# Mutating a minibinder against a Chloroflexota N-acetyltransferase

The target is an N-acetyltransferase from Chloroflexota, possibly a single domain of it.

Target sequence: MEEAGYFIRLAEPGDIELLKKSVKSTLASPEGKGSKKKFEDAIARNELLILERRDPRLPEPKVEAFIEWYTRVDGSVTIRDAGSIGDEFKPGAIKRLVRELIHLTRPTSVTVKVRADQTQWREVFEDLAGFEFTGQEYSRPHWRLIYVWTPEAERRATRRAQPRPAAGRGERRRPR

Starting binder sequence: MSKNIYPFLLNLPEKNEYGLVFERDGQLYLRDRDGKETPISPENPQVKEMIEFHSKSNEELLR

Predicted starting complex, target first:
Amino acid sequence: MEEAGYFIRLAEPGDIELLKKSVKSTLASPEGKGSKKKFEDAIARNELLILERRDPRLPEPKVEAFIEWYTRVDGSVTIRDAGSIGDEFKPGAIKRLVRELIHLTRPTSVTVKVRADQTQWREVFEDLAGFEFTGQEYSRPHWRLIYVWTPEAERRATRRAQPRPAAGRGERRRPR
Amino acid sequence: MSKNIYPFLLNLPEKNEYGLVFERDGQLYLRDRDGKETPISPENPQVKEMIEFHSKSNEELLR
């Protein structure tokens, strides 16, 4: 991975064909693909980020993952969808996009709803500092777990993860 | 510092848009959606926060 790096950019209309064809399973649609209209709408709002790997030894960047959200007037953010490009689930890329979203939008809160039967997606948000399970709801035919991030919750999670030399926990720091 | 800074997006709420922050010849610039580039200070609090965040996040992702 010499000089290769990850770059995050706003999606453009030209990305829609790739997203439709290459994303097999997403947060909102684990068994299918996102609709073209939702991508168009999110791009028009500047609320779709793409993470891509740039490697100067390759002719083109490789798109790895996306995240789609919306922002309410009060500054709260809802993650509408996210996904990895290709067959492999890429939780590191997804978590990187969520962190970027938070820093970019500086939200009062972030809400995400995860189908209860999607263990890999649940683990993403359980692993991110500041996301806390707050309840569940039925959205036919699935139950969804509701996770909410707040700045206060992230501060609590970060304080617990910091090592304390004399009375500390001796564990790895979380989150990063 | 300049060699460890990947380009990153910055929220420009007064303009309802995002700009791109990047480094060129040791100076940070902000490129708006029209392509206009203006210098931006690394001491700007929002820029400083984003620089720190991107340094840590790129490190994590590349492991």
């Amino acid at each position: 991975m010499e000089e290769a790096g990850y770059f995050i950019r706003l999606a453009e209309p030209g990305d829609i064909e790739l997203l439709k064809k290459s994303v097999k399973s997403t947060l909102a649609s684990p068994e299918g693909k996102g609709s073209k209209k939702k991508f168009e709408d999110a791009i028009a709002r500047n609320e779709l980020l793409i993470l891509e790997r740039r490697d100067p030894r390759l002719p083109e960047p490789k798109v790895e993952a996306f995240i789609e959200w919306y922002t309410r007037v009060d500054g709260s953010v809802t993650i509408r969808d996210a996904g990895s490009i290709g067959d492999e689930f890429k939780p590191g890329a997804i978590k990187r996009l969520v962190r970027e979203l938070i820093h970019l939008t500086r939200p009062t809160s972030v809400t995400v709803k995860v189908r209860a039967d999607q263990t890999q997606w649940r683990e993403v948000f359980e692993d991110l500092a500041g996301f806390e399970f707050t309840g569940q709801e039925y959205s036919r035919p699935h139950w969804r777990l509701i996770y909410v991030w707040t700045p206060e919750a992230e501060r609590r999670a970060t304080r617990r993860a910091q090592p304390r030399p004399a009375a500390g926990r001796g564990e790895r720091r979380r989150p990063r | 510092m300049s060699k460890n800074i990947y380009p990153f997006l910055l929220n420009l709420p007064e303009k309802n848009e995002y700009g791109l922050v990047f480094e060129r010849d040791g100076q940070l610039y902000l490129r708006d959606r029209d392509g206009k580039e203006t210098p931006i200070s690394p001491e700007n609090p929002q820029v400083k926060e984003m620089i720190e965040f991107h340094s840590k996040s790129n490190e994590e992702l590349l492991r």

All structures and binding effects described here are computed predictions, and none has been measured.

## 1. M50R

Met50 lies in the first helix of the starting binder, which has no reliably predicted position on the target. What happens when it becomes arginine?

M50R is predicted to improve binding greatly, and this variant becomes the reference, the design on which further mutations are made and judged. Arg50 forms a salt bridge with target Glu100, and both hydrogen-bonds to and rests against target His103. A long, positively charged side chain probably anchors the helix in a way neutral methionine cannot.

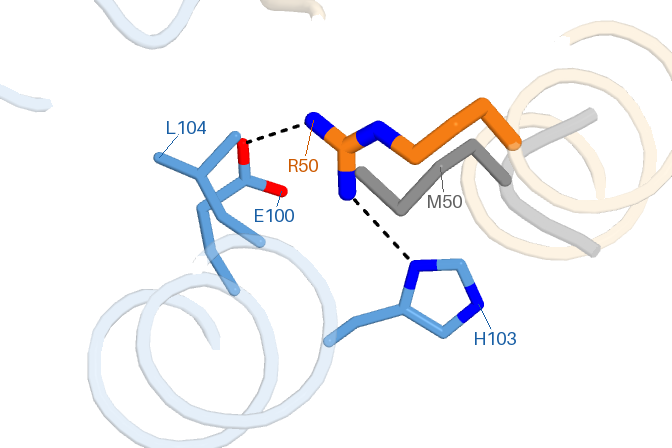
M50R beside target Glu100, His103 and Leu104, with the old side chain gray, the new one orange and target residues blue. Only one of the repeated predictions is pictured each time, with dashes for its possible hydrogen bonds; a bond that most other predictions lack is treated as absent in the text.

## 2. F53H

Binder Phe53, a turn along the same helix, lies against target Arg99, Glu100 and His103. How does histidine fare there?

The mutation is computed to be strongly unfavorable. No dependable complex emerges, which suggests that a smaller, more polar ring is a poor cover for the nonpolar parts of these target side chains.

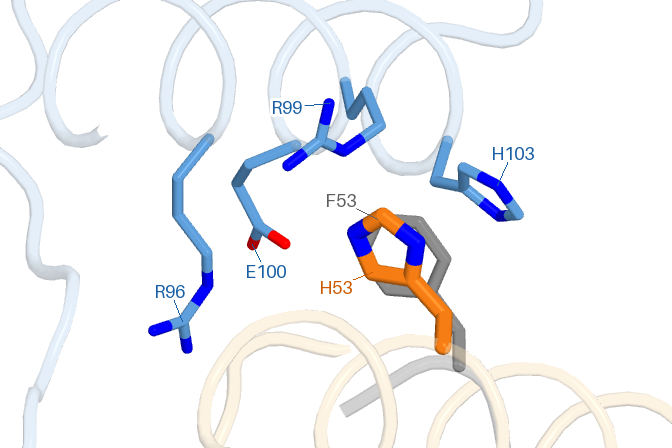
F53H with target Arg96, Arg99, Glu100 and His103.

## 3. Y6L/N58R

The binder's loop residue Tyr6 rests on target Gly5, while Asn58 in its second helix grazes target Tyr6 and Arg96. What does Y6L/N58R do?

This pair is expected to reduce affinity. Leu6 only brushes target Tyr6, and Arg58 only brushes target Arg96. Either the loss of aromatic packing or repulsion between the arginines could be responsible.

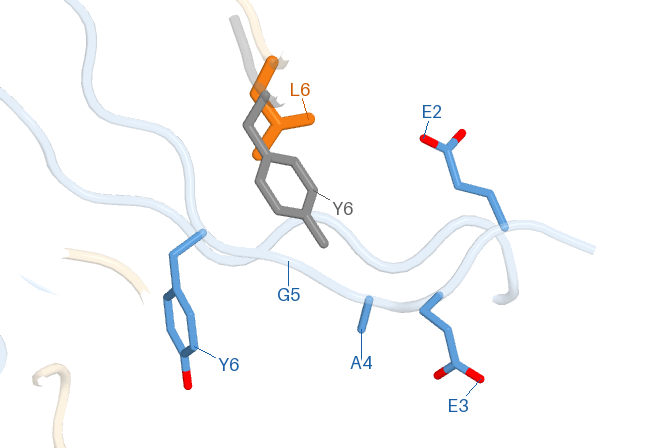
Y6L near the target stretch from Glu2 to Tyr6.

## 4. L20R/H54Y/S57A

Leu20 in the binder's second strand packs against target Phe7. His54 in its first helix skims target Arg96, against which its loop residue Ser57 sits. What follows from L20R/H54Y/S57A?

Together they are predicted to impair binding severely, leaving the binder's placement uncertain. Putting a charge into the hydrophobic contact with Phe7 is a plausible cause, but this variant cannot separate the mutations.

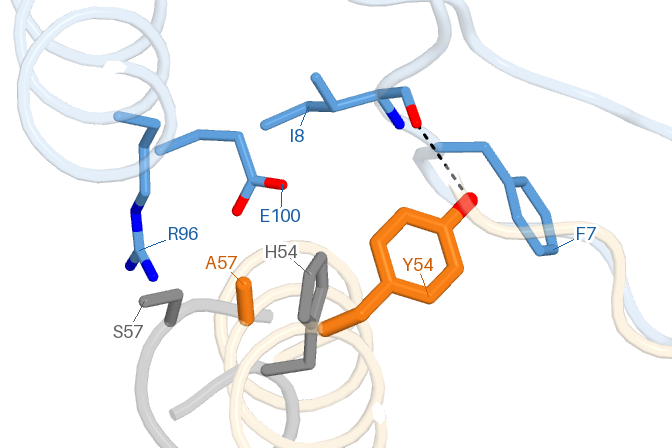
H54Y and S57A with target Phe7, Ile8, Arg96 and Glu100.

## 5. L9T/E60D

Leu9 in the binder's first strand contacts target Arg9 and Leu104, and Glu60 in its second helix forms a salt bridge with target Arg99. How does L9T/E60D compare with the reference?

It is expected to reduce affinity sharply, and no binding geometry can be trusted. Threonine offers less hydrophobic surface than leucine, and aspartate has less reach than glutamate, so either contact may suffer.

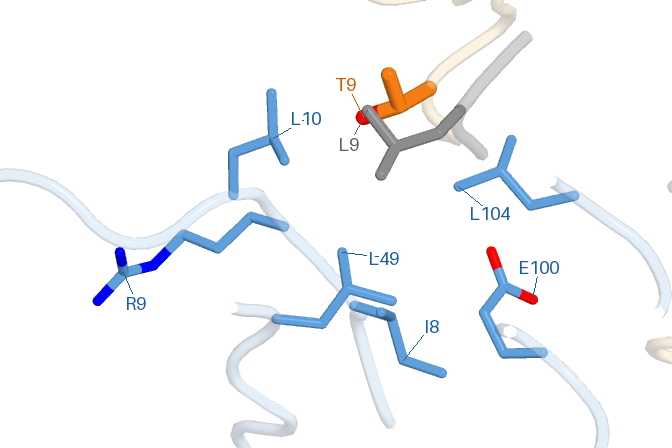
L9T, overlaid on the reference pose, among target residues including Arg9, Leu10, Leu49 and Leu104.

## 6. F53P

What if binder Phe53, the helical residue covering target Arg99, Glu100 and His103, becomes proline?

F53P is computed to be highly unfavorable, with no well-defined complex. Proline removes the aromatic ring and lacks the backbone hydrogen-bond donor that a helix uses, so it may disturb both the packing and the fold.

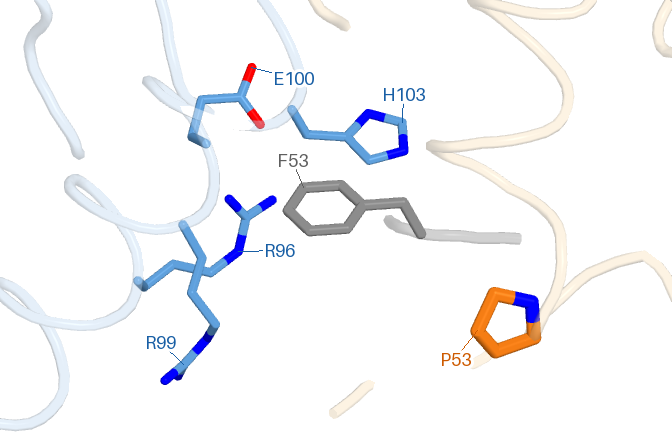
F53P superimposed on the reference pose, with target Arg96, Arg99, Glu100 and His103.

## 7. N11T/E49V/E60L

Asn11 in the binder's first strand lightly touches target Leu104 and Thr105. Its helical residues Glu49 and Glu60 form salt bridges with target Arg106 and Arg99, respectively. What is the effect of N11T/E49V/E60L?

The combination is predicted to impair binding greatly, and the binder can no longer be placed reliably. Replacing the arginines' acidic partners with hydrophobic residues is a likely reason, although N11T may contribute.

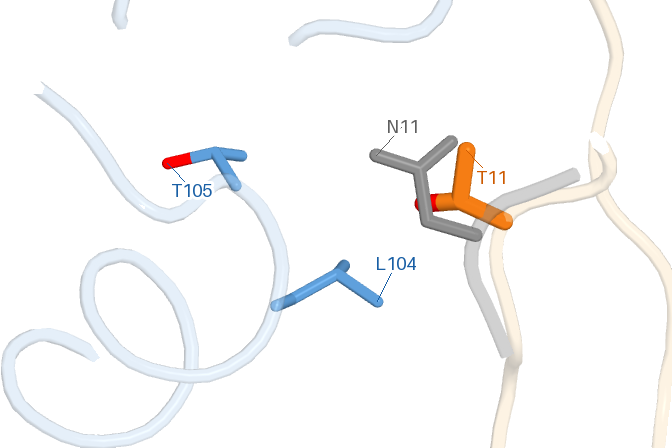
N11T overlaid on the reference pose beside target Leu104 and Thr105.

## 8. Y6F

Binder Tyr6 reaches from its loop to target Gly5. What happens when Y6F removes its hydroxyl group?

The mutation is computed to be roughly neutral, and the reference keeps tyrosine. Phe6 still rests on Gly5, suggesting that the ring is enough for this contact.

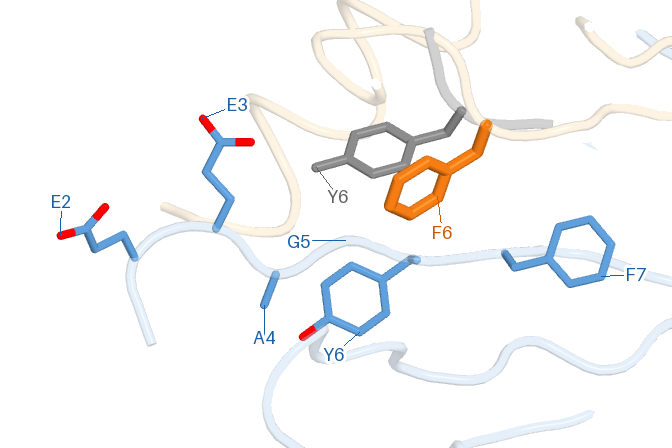
Y6F alongside the target stretch from Glu2 to Phe7.

## 9. F53Y/H54A

In the binder's first helix, Phe53 packs against target Arg99, Glu100 and His103, and His54 just reaches target Arg96. How does F53Y/H54A fare?

It is expected to reduce affinity substantially, and no convincing bound arrangement is found. The added hydroxyl may fit poorly against the target helix, or losing histidine may matter more than its light contact implies.

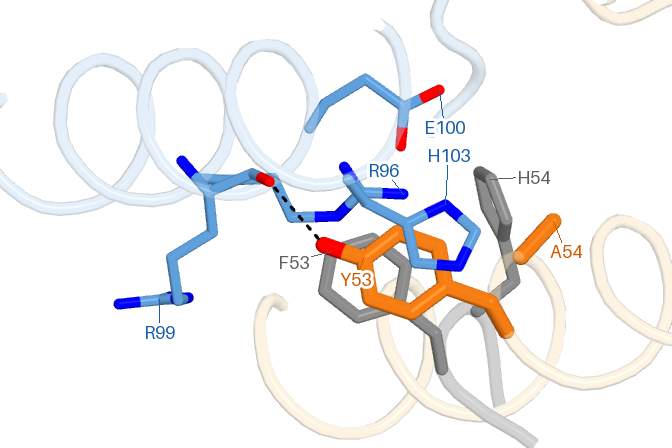
F53Y and H54A facing target Arg96, Arg99, Glu100 and His103.

## 10. F53L/N58Y

Binder Phe53 sits on target Arg99, Glu100 and His103, while Asn58 in the next helix brushes target Tyr6 and Arg96. What comes of F53L/N58Y?

This variant is computed to be very unfavorable and has no dependable position on the target. Leucine is hydrophobic but may not reproduce the flat face of phenylalanine. The added bulk of Tyr58 could also interfere.

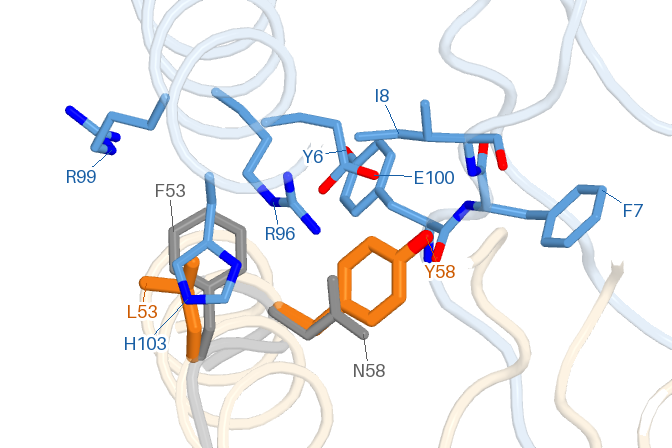
F53L and N58Y laid over the reference pose, with target residues including Tyr6, Arg96, Arg99, Glu100 and His103.

## 11. N4Q/L9V

The binder's loop residue Asn4 has no persistent target contact, whereas its strand residue Leu9 lies against target Arg9 and Leu104. What does N4Q/L9V do?

The pair is predicted to impair binding severely, leaving the complex unresolved. Valine, like the threonine tried earlier, is shorter than leucine and branches close to the backbone, so it may fall short of the target. Neither Leu9 mutation is tested alone, however.

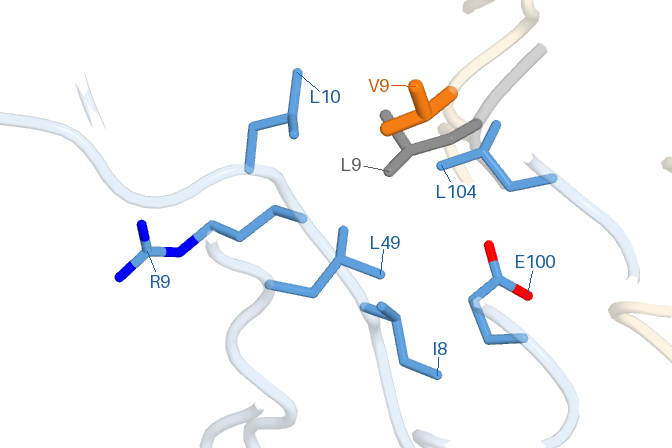
L9V among target residues including Arg9, Leu10, Leu49 and Leu104.

## 12. E49R/N58G

Glu49 in the binder's first helix pairs with target Arg106, and Asn58 in its second grazes target Tyr6 and Arg96. How does E49R/N58G compare?

It is expected to reduce affinity greatly, and no reliable binding mode remains. Charge reversal probably turns a salt bridge into repulsion, while flexible glycine may loosen the second helix.

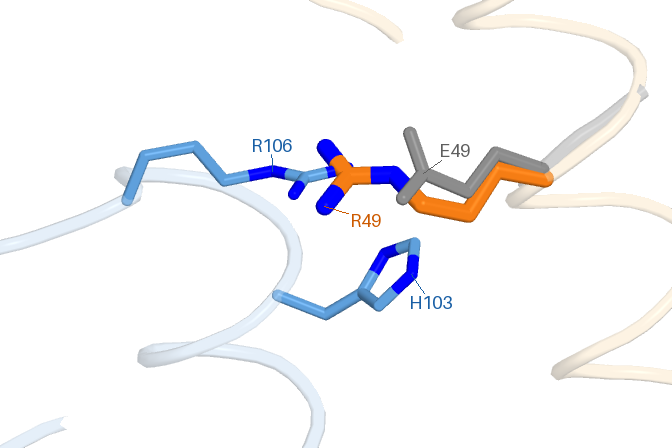
E49R superimposed on the reference pose near target His103 and Arg106.

## 13. N44D/N58D/L62F

Binder Asn44 lies in a loop with no lasting target contact. In the second helix, Asn58 skims target Tyr6 and Arg96, and Leu62 packs against that same tyrosine. What is the effect of N44D/N58D/L62F?

The variant is computed to be favorable and becomes the reference. Phe62 contacts target Tyr6, Leu51, Gly92, Ala93 and Arg96, Asp58 settles against target Tyr6, and Asp44 still has no regular partner. The larger ring may fill this patch better, and aspartate may suit the nearby positive charge, but no single mutation can be credited.

Other contacts shift too. Binder Tyr6 gains a hydrogen bond to the backbone of target Glu3, and binder Leu61 trades packing against target Tyr6 for a backbone hydrogen bond to target Arg99. Binder Ser57 loses its packing with Arg96, and Glu60 its salt bridge with Arg99.

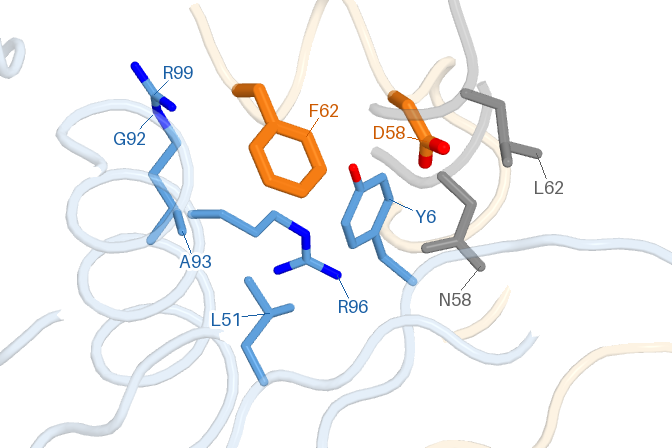
L62F and N58D, with the previous binder overlaid on the new pose, beside target Tyr6, Leu51, Gly92, Ala93, Arg96 and Arg99.

## 14. N11Q/N16G

The binder's strand residue Asn11 brushes target Leu104 and Thr105, and its loop residue Asn16 makes no consistent contact. What follows from N11Q/N16G?

The pair is expected to enhance affinity greatly, and both mutations enter the reference. Gln11 keeps the same light contacts, while the Gly16 backbone hydrogen-bonds to target Asn46. Binder Tyr6 loses its hydrogen bonds to the backbone of target Glu3 and Ala4. Glycine's flexibility may let the loop approach Asn46, though a contribution from Gln11 cannot be excluded.

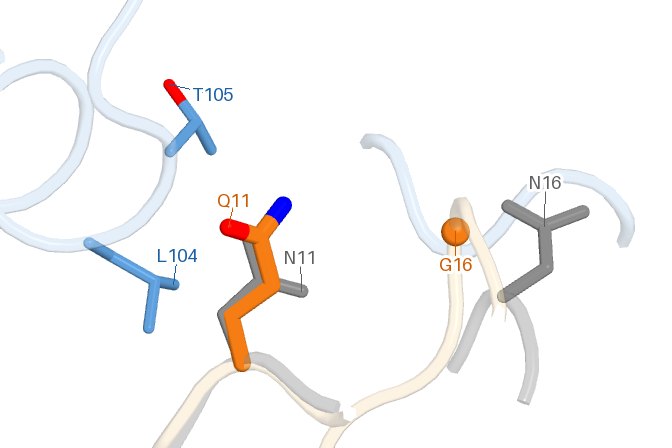
N11Q and N16G, shown with target Leu104 and Thr105.

## 15. E60N

Glu60, in the binder's second helix, now only grazes target Arg99. What happens when it becomes asparagine?

E60N is predicted to impair binding severely. Asn60 has no stable target contact, and its neighbors rearrange. Binder Leu61 loses its hydrogen bond to Arg99, instead packing against target Tyr6 and bonding backbone to backbone with target Ala93. Binder Phe62 exchanges target Gly92 and Arg96 for Glu64. The negative charge may help position this helix near the target's arginines even without a salt bridge.

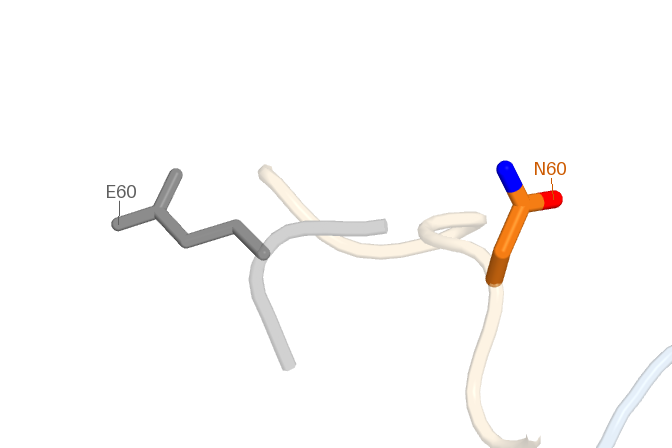
E60N, with the reference binder overlaid on the new pose and no target residue near enough to draw.

## 16. Y6L/F53L

The binder's loop residue Tyr6 now lightly touches target Phe7, while its Phe53 still covers target Arg99, Glu100 and His103. How does Y6L/F53L fare?

This combination is computed to be strongly unfavorable, with no trustworthy placement. Y6L may contribute, but every Phe53 replacement so far ends this way, pointing to the loss of the phenyl side chain.

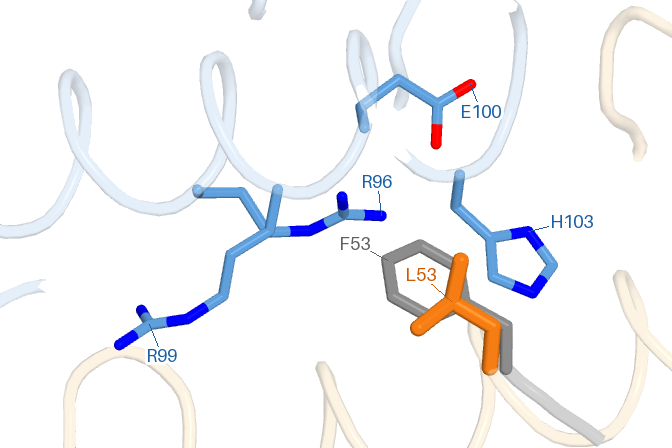
F53L laid over the reference pose, with target Arg96, Arg99, Glu100 and His103.

## 17. H54Y

His54 in the binder's first helix now hydrogen-bonds to target Arg96 and Glu100. What does tyrosine do in its place?

H54Y is expected to reduce affinity. Tyr54 hydrogen-bonds to Glu100 and lies against it, but the bond to Arg96 is gone. Histidine's compact ring, able to donate at one nitrogen and accept at the other, seems better suited to bridging these oppositely charged residues.

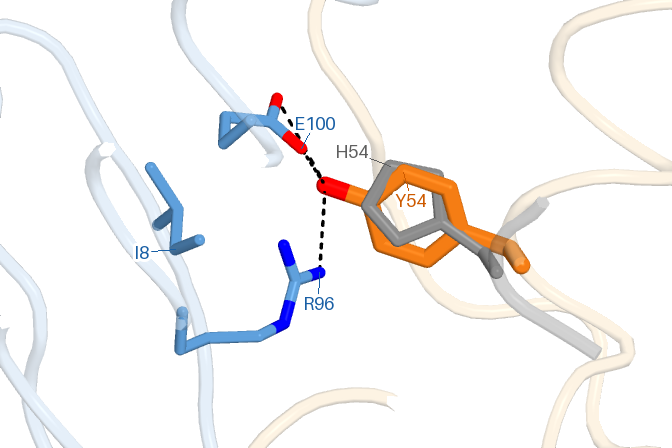
H54Y beside target Ile8, Arg96 and Glu100.

## 18. P7S

Pro7, in a binder loop, rests against target Phe7. What is the effect of serine here?

The mutation is predicted to impair binding greatly. Ser7 only skims target Phe7 and Arg54, and the backbone of binder Arg63 loses its hydrogen bond to target Lys95. Proline probably provides both a nonpolar surface for the aromatic ring and stiffness that helps seat the binder.

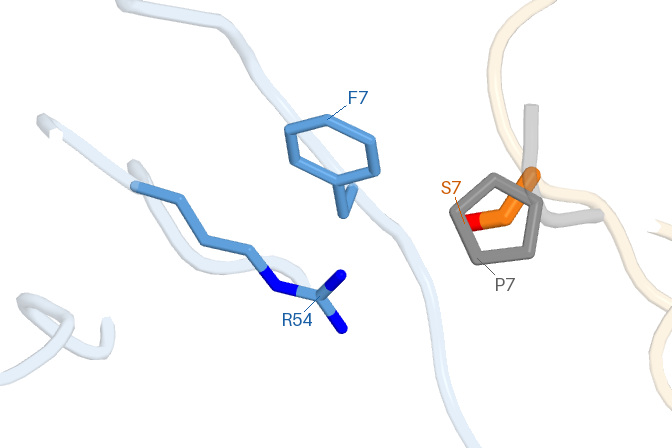
P7S with target Phe7 and Arg54.

## The final design

The best design is variant 14, which carries N11Q/N16G/N44D/M50R/N58D/L62F. Its interface is modelled with confidence, and it is predicted to bind far better than the starting design.

Final binder sequence: MSKNIYPFLLQLPEKGEYGLVFERDGQLYLRDRDGKETPISPEDPQVKERIEFHSKSDEELFR

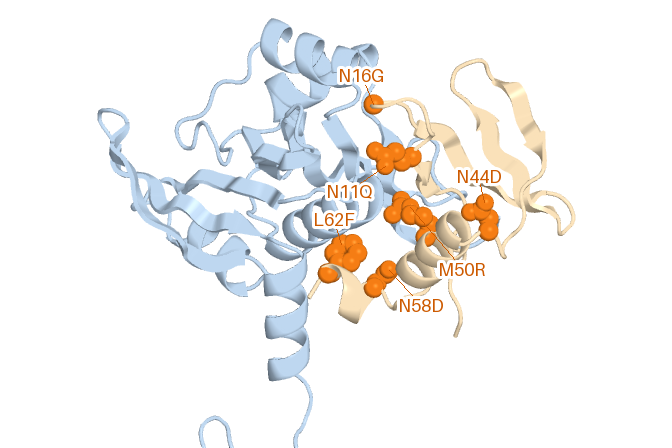
The whole final complex, with the target pale blue, the binder pale orange and side chains that differ from the start as orange spheres.

## What this target wants from a binder

The predictions favor a binder helix matched to the target helix bearing Arg96, Arg99, Glu100 and His103. On the binder, this means arginine at 50 to pair with Glu100, phenylalanine at 53 for flat nonpolar packing, and histidine at 54 to bridge Arg96 and Glu100. M50R is the only predicted gain traced to a single mutation.

Around this core, they favor nonpolar and aromatic contacts: binder Pro7 against target Phe7, Leu9 against target Arg9 and Leu104, and Phe62 in the patch around target Tyr6 and Leu51. Binder Tyr18, never varied, lies against target Leu10, Asn46 and Leu104. The backbones of binder Gly16, Leu61 and Arg63 hydrogen-bond to target Asn46, Arg99 and Lys95, respectively. Gly16 and Phe62 are supported only as parts of combined mutations.

The predictions also favor keeping acidic residues near the target's arginines, most clearly binder Glu60 and more tentatively Glu49. They argue against replacing binder Phe53, putting tyrosine at 54 or serine at 7, and probably against shortening Leu9. As Glu60 shows, a faint contact does not mean that a residue can be changed freely.